The target is a DUF4365 domain-containing protein from cyanobacteria, and the sequence used may be just one domain of it. The site is mostly helical, with one stretch running from Y62 to Y72, another from I90 to Q101, and I106, N107 and I110 beyond them.

Target sequence: MENKSCFHWIVRNNFDDADFWLVNKGSLKDLGNPVKQFQPYYTGLKCPVLILPEYGYYLCVYFQQIGVWRKYAIGATNYQSLRITDIRRIFNELSQQHSMQYNGGINVKITY

The binder is a nanobody, numbered sequentially along its chain rather than by an antibody scheme.

Starting sequence: QVQLQESGGGLVQAGDSLRLSCAASGRSISPYTMGWFRQAPGKEREFVAGISPIFGGTHYADFVKGRFTISRDNVKNTVYLQMNSLKPEDTAVYYCAARGSLLIATSEGDYDYWGQGTQVTVSS

This is the structural model for those sequences.
């Protein structure tokens, strides 16, 4: 039985103890970008044990670049947002996919 | 909307290799989980292989046993299935599918977009 803390991401707003934060308001090109400065209204992320925060940051840069957040953007063309429930959904899926790869014998530790 | 078009099927002999391609249009596949399914005559459509957009994550049905490799090229917006050591029981229509989740699923009901299929026939 796997330990959920090994793969589980903590996702909260007003999360000053997070490893980094996601931009959740603005233009589509900025939504989901990770930042290293706390703001109460940004969604904070704490990485699971098996992912170093620096690599988790880069993974979120990658998510934004490949367009993971596009279908979750809501609002007007010039001002959009991401709901924390959709951010949680994505990181829950990430946790599950990470666990599947790890348990399947494929090494998914990110060693950038 | 993602439109998927498979190609590369054909008639081959047991032991041969084939490479299937799935060209996507309408939208980029880069955030999508992609899968290959197959359906032999008189049988239900079954999962073959899947590839997630993250971690280089792949998953294969047990019957693959290292013979097939799924890959993706987000620049060409294309997914591939390299099939080696083909057997007559691999004869089927092969379908490409896309899923709007990071998770690879093995049930056809979890995939949102489908191609029309390409026939692979392996003679003994």
């Amino acid at each position: 039985m796997e330990n959920k803390s090994c793969f589980h991401w903590i996702v909260r707003n007003n999360f000053d103890d997070a490893d980094f934060w996601l931009v959740n308001k603005g233009s589509l090109k900025d939504l989901g970008n990770p930042v290293k400065q706390f703001q109460p209204y940004y969604t904070g992320l704490k990485c699971p044990v098996l992912i170093l925060p620096e690599y988790g940051y880069y993974l979120c840069v990658y998510f934004q670049q490949i367009g993971v957040w596009r279908k979750y953007a809501i609002g007007a063309t010039n001002y959009q947002s991401l709901r924390i429930t959709d951010i949680r959904r994505i990181f829950n899926e990430l946790s599950q996919q990470h666990s599947m790869q790890y348990n399947g014998g494929i090494n998914v530790k990110i060693t950038y | 909307q993602v439109q998927l078009q498979e190609s590369g099927g054909g008639l081959v002999q047991a032991g041969d290799s084939l490479r299937l391609s799935c060209a996507a249009s309408g939208r980029s596949i880069s955030p999508y989980t992609m899968g290959w399914f197959r359906q032999a005559p008189g049988k239900e459509r079954e999962f073959v292989a899947g590839i997630s957009p993250i971690f280089g994550g792949t998953h294969y049905a047990d019957f693959v046993k290292g013979r097939f490799t799924i890959s993706r090229d987000n620049v060409k917006n294309t997914v591939y299935l390299q099939m080696n050591s083909l057997k007559p029981e691999d004869t089927a229509v092969y379908y490409c599918a896309a899923r709007g989740s990071l998770l690879i699923a093995t049930s056809e009901g979890d995939y949102d977009y489908w191609g029309q299929g390409t026939q692979v026939t392996v003679s003994s």

Nothing here was measured: every structure and outcome comes from a prediction model. Mutations are always in the binder, and each step builds on the best design so far, the current lead.

The first step combines S52D, S101V and L102F, and is predicted to destabilize the complex severely. In the starting design, S52 rests against target Q97, S101 hydrogen-bonds to target E93, and L102 packs against target F63, E93 and L94 while its backbone also bonds to E93. The variant has no reliable pose, so its new contacts are unknown, though valine certainly lacks serine's hydroxyl.

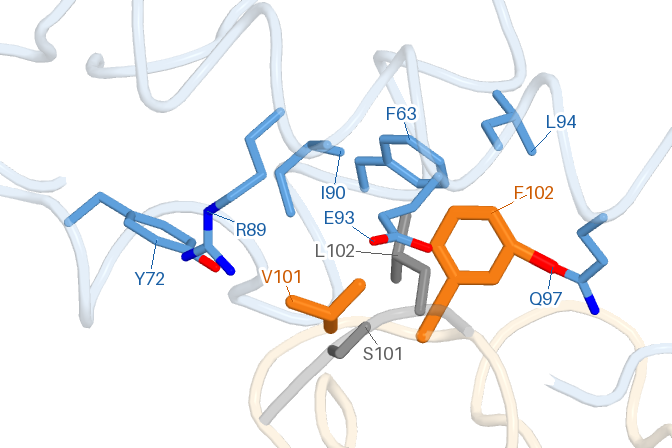
L102F and S101V near target F63, E93 and L94, with old side chains in gray, new ones in orange and target residues in blue. Only one of the repeated predictions is pictured each time, with dashes for its possible hydrogen bonds; the description keeps to bonds found in a majority of the models.

I54R with L103I scores far below the starting design. Binder I54 lies against target F63, L94 and Q97, and L103 against target Q96 and Q97. The model cannot place this variant with confidence. A charge on that largely nonpolar patch is a plausible cause, although the altered branching at 103 may contribute.

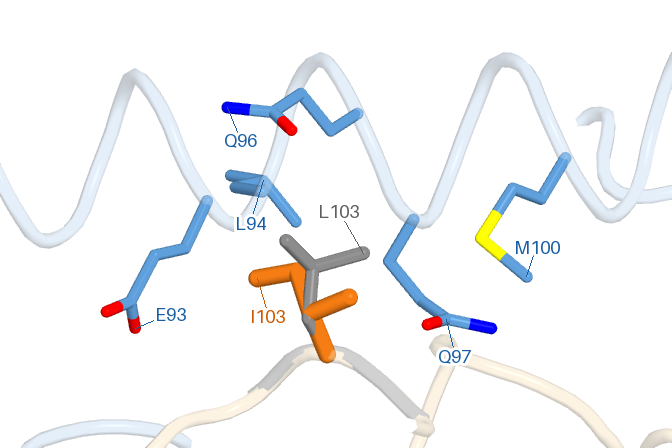
L103I beside target E93, Q96 and Q97.

S30D, G57E and T58S together are predicted to weaken binding sharply. Binder S30 touches target I66 and hydrogen-bonds to its backbone, while G57 and T58 only graze target Q101, with G57 also brushing Q97. No dependable pose emerges to show whether either new acid is responsible.

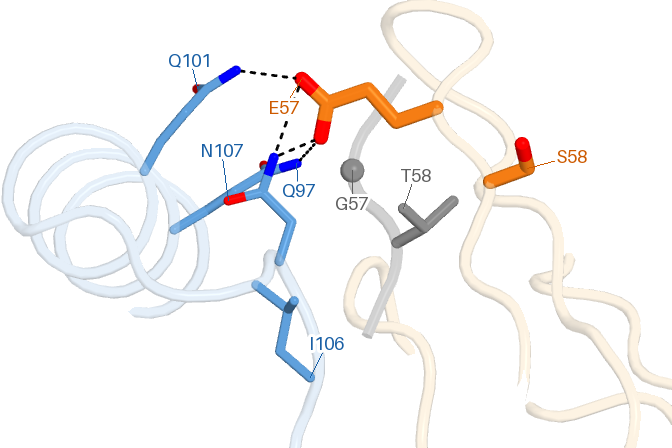
G57E and T58S near target Q97, Q101 and N107.

Pairing S101V with L102A gives a design predicted to bind much worse, again without a settled pose. Valine cannot make the side-chain hydrogen bond to target E93, and alanine is probably too short to cover target F63 and L94.

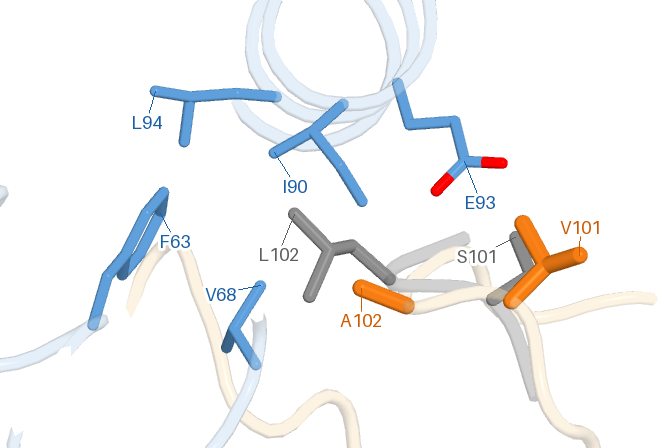
L102A and S101V with target F63, E93 and L94.

Next come P31N and S101D, which score well below the current lead. Binder P31 sits against target G67 and V68, and asparagine gives up its rigid, nonpolar ring. Aspartate at 101 would face the like charge of target E93. Both are inferences, since the placement is uncertain.

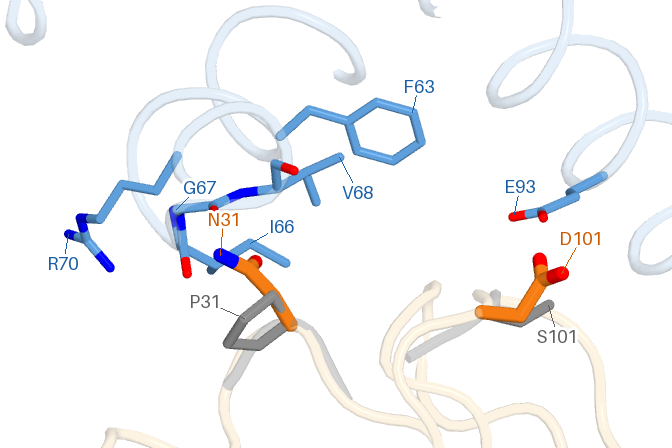
P31N and S101D with target G67, V68 and E93.

S30R plus L103M is predicted to destabilize the complex greatly. The mutations replace the serine bonded to target I66 and the leucine lying on target Q96 and Q97 with longer, more flexible side chains. With no trustworthy pose, the contacts offer no explanation.

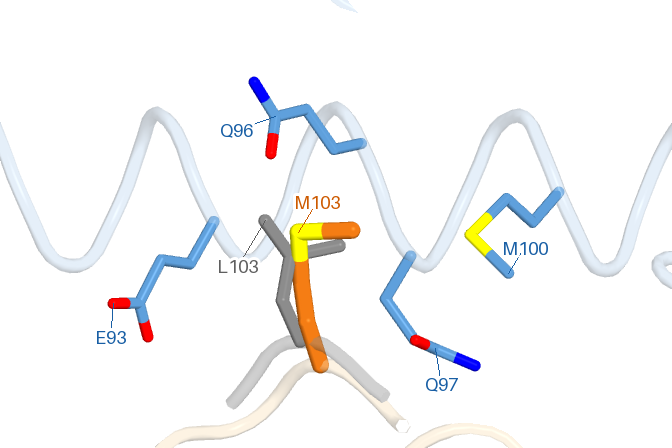
L103M near target Q96, Q97 and M100.

S30R with I54V is predicted to bind far better, and becomes the current lead. In CDR1, R30 still packs against target I66 but loses the hydrogen bond. In CDR2, the smaller V54 keeps target F63, L94 and Q97, while binder L102 loses its packing on target E93. These changes do not account for so large a gain. Arginine at 30 is evidently acceptable here, which casts suspicion on L103M in the previous step, unless V54 is compensating for it.

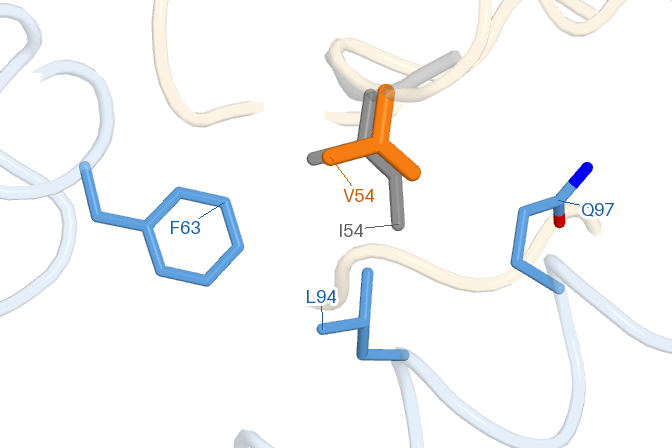
I54V against target F63, L94 and Q97.

The combination F55T, G100F and I104L is predicted to strengthen binding, and all three are carried forward. Binder F55 had covered target L94, Q97 and H98, whereas T55 makes a backbone hydrogen bond to target Q101. In CDR3, F100 trades glycine's backbone bond to target K71 for packing on V68 and K71, a sensible setting for a ring because lysine has a long nonpolar stem. Binder L104 keeps the backbone bond to target Q97 but no longer packs there. Elsewhere, binder L103 gains target E93 and V54 leaves target F63. The new aromatic contact may help, but no mutation is tested alone.

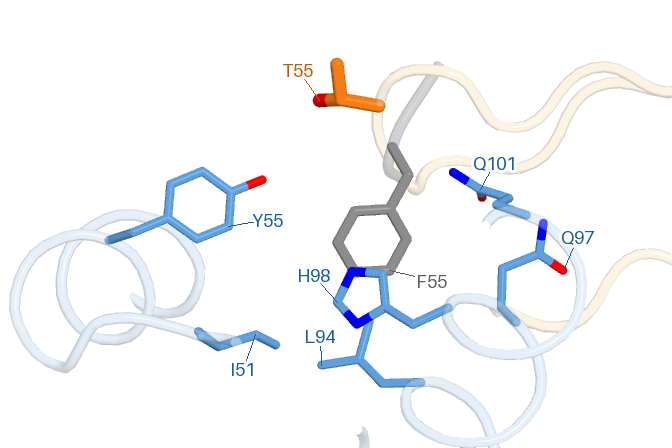
F55T with target L94, Q97, H98 and Q101.

G56S and L102F drop the design far below the new lead and leave it without a convincing pose. Binder G56 only skims target Q101, but glycine may allow a turn that other residues strain. Phenylalanine may also fit target F63 and L94 less well than leucine does.

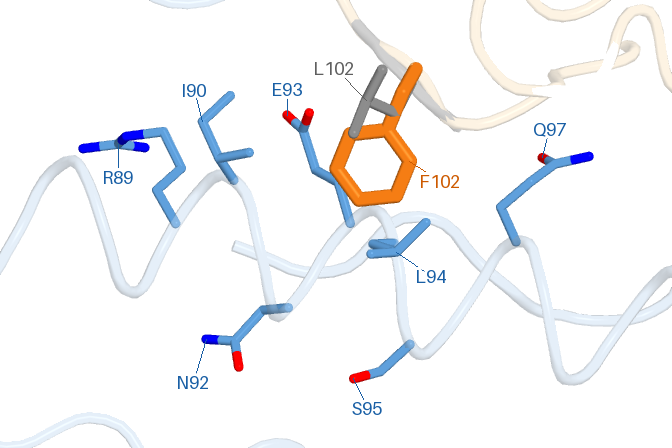
L102F near target I90, E93 and L94.

With T55L, R99F and D110M, the nanobody is predicted to bind much worse, and its pose shifts. Binder L55 loses the backbone bond to target Q101 and finds no lasting contact. Positions 99 and 110 make none before or after, so any effect from them is probably indirect, perhaps through the shape of CDR3.

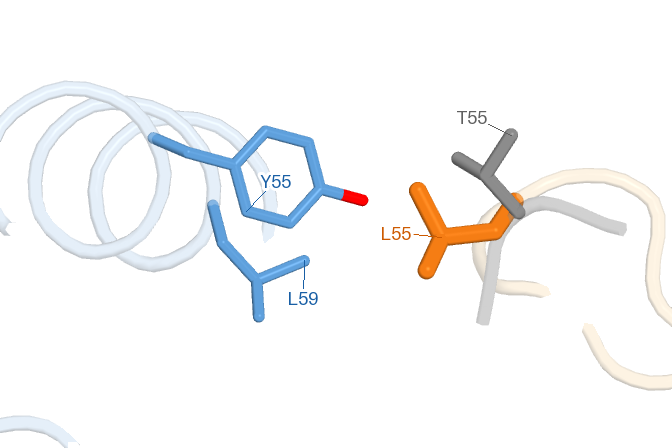
T55L with target Y55 and L59.

G56V with F100D is predicted to weaken binding greatly. Binder D100 packs on target K71 and forms a salt bridge with it, but the contact with V68 is gone. The pose moves, taking binder V56 from target Q101 to a glancing contact with K109. Binder T55 loses its bond to target Q101, and V54 exchanges target Q97 for F63. Even with binder R27 no longer close to the like charge of target R70, the improved electrostatics apparently cannot make up for the rest.

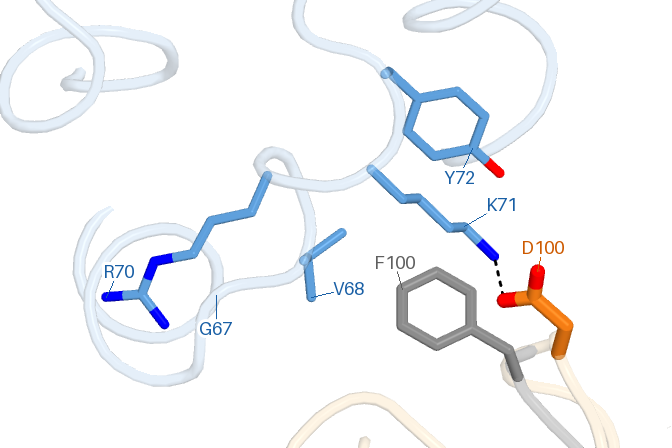
F100D beside target V68, R70 and K71.

G57H and L102W score far below the current lead, with no well-defined pose. Histidine adds a ring where glycine just reaches target Q97 and Q101, and tryptophan is much bulkier than the leucine on target F63 and L94. Crowding at either spot could explain the result.

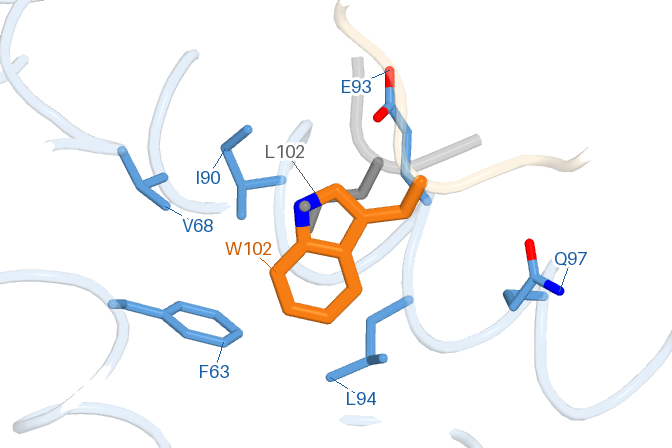
L102W among target F63, I90, E93 and L94.

Introducing H59Q and S101N is predicted to destabilize the complex markedly. Binder H59 has no persistent contact in the current lead, while S101 bonds to target E93. Asparagine can donate a hydrogen bond too, so serine's small size may matter, but the pose is too uncertain to tell.

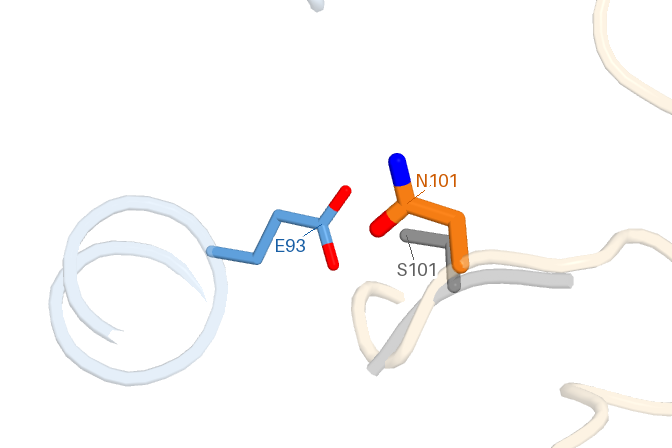
S101N next to target E93.

Y32F with L102I is predicted to bind far worse and cannot be placed reliably. Binder Y32, which loses its hydroxyl, has only a marginal contact with target R70. Isoleucine is as large and nonpolar as leucine, so if position 102 is the cause, target F63 and L94 are selecting for shape.

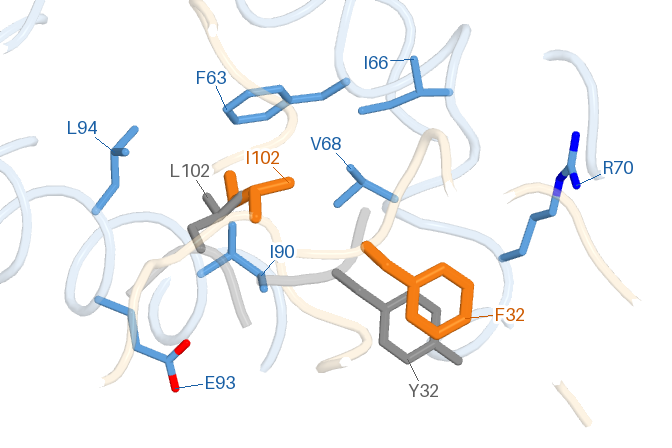
L102I and Y32F with target F63, R70 and L94.

G56Y and L102D also score far below the current lead, and no clear pose results. Tyrosine replaces the glycine near target Q101 with a large ring. Aspartate would put a charge on target F63 and L94, next to acidic E93, which is probably costly.

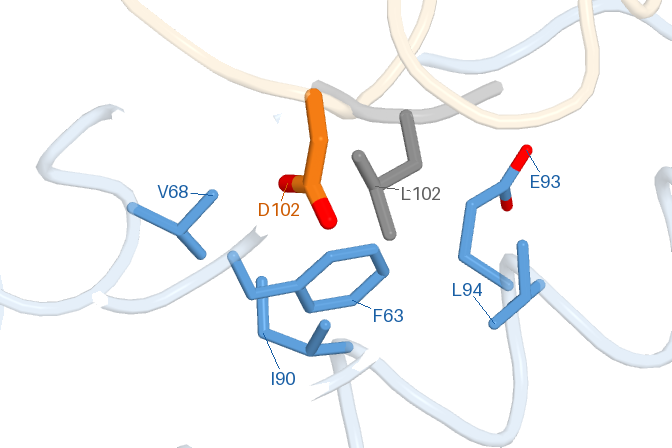
L102D near target F63, E93 and L94.

T55V together with D110K is predicted to stabilize the complex, and this design takes over as the current lead. Binder V55 keeps the backbone bond to target Q101. Valine has nearly the shape of threonine, so the hydroxyl appears dispensable. Binder K110, like the aspartate before it, has no steady contact with the target, and the gain cannot be read from the contacts or assigned to either mutation.

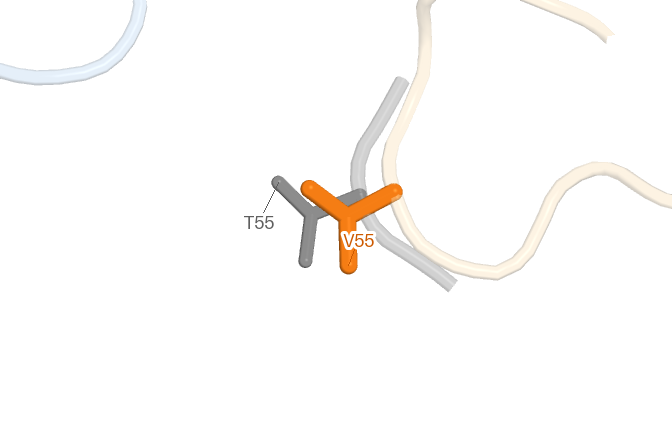
T55V, with no target residue close enough to be drawn.

P31S and P53D are predicted to weaken binding drastically, leaving no credible pose. Binder P31 packs on target G67 and V68, and the backbone of P53 bonds to target Y62. Removing both prolines may loosen the loops that present these contacts.

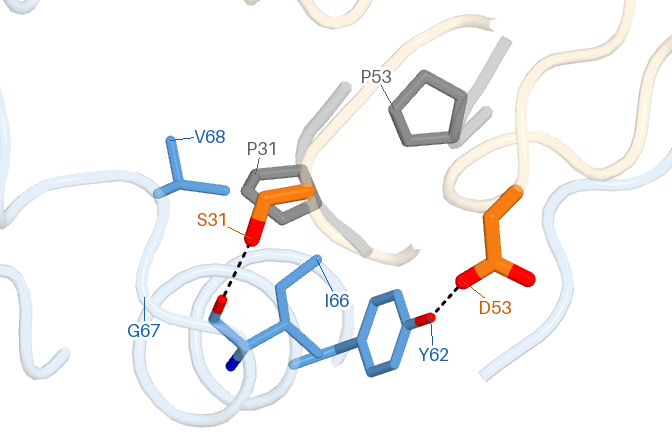
P31S and P53D with target Y62, G67 and V68.

The best design overall carries S30R, I54V, F55V, G100F, I104L and D110K. It scores far above the start and has a confidently predicted interface.

Final sequence: QVQLQESGGGLVQAGDSLRLSCAASGRSIRPYTMGWFRQAPGKEREFVAGISPVVGGTHYADFVKGRFTISRDNVKNTVYLQMNSLKPEDTAVYYCAARFSLLLATSEGKYDYWGQGTQVTVSS

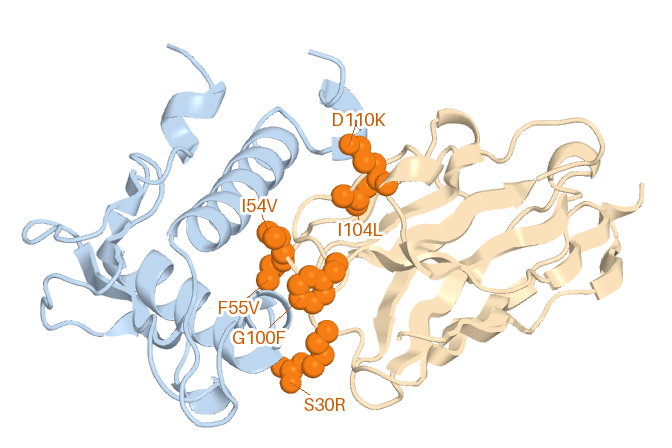
The whole final complex, with the target in pale blue, the binder in pale orange and the side chains that differ from the start as orange spheres.

Mutations always came in groups, so the preferences at single positions are inferences. The predictions favor an interface centered on CDR3, with serine at 101 bonding to target E93 and leucine at 102 covering target F63 and L94. Leucine at 103 lies across target E93, Q96, Q97 and M100, and every variant that changes any of these three positions scores far lower. On either side, phenylalanine at 100 packs on target V68, K71 and Y72, and the backbone of L104 bonds to target Q97.

In CDR2, they favor compact, branched side chains: valine at 54 against target L94 and Q97, and valine or threonine at 55, whose backbone bonds to target Q101. Binder H59 bonds to target N107 and packs on I110 in the final model, and in CDR1 arginine at 30 rests on target I66. The prolines at 31 and 53 and the glycines at 56 and 57 are best kept. The predictions argue against charges on the target's F63 and L94 patch, against resizing or reshaping binder L102, and against exchanging nonpolar packing for a salt bridge to target K71.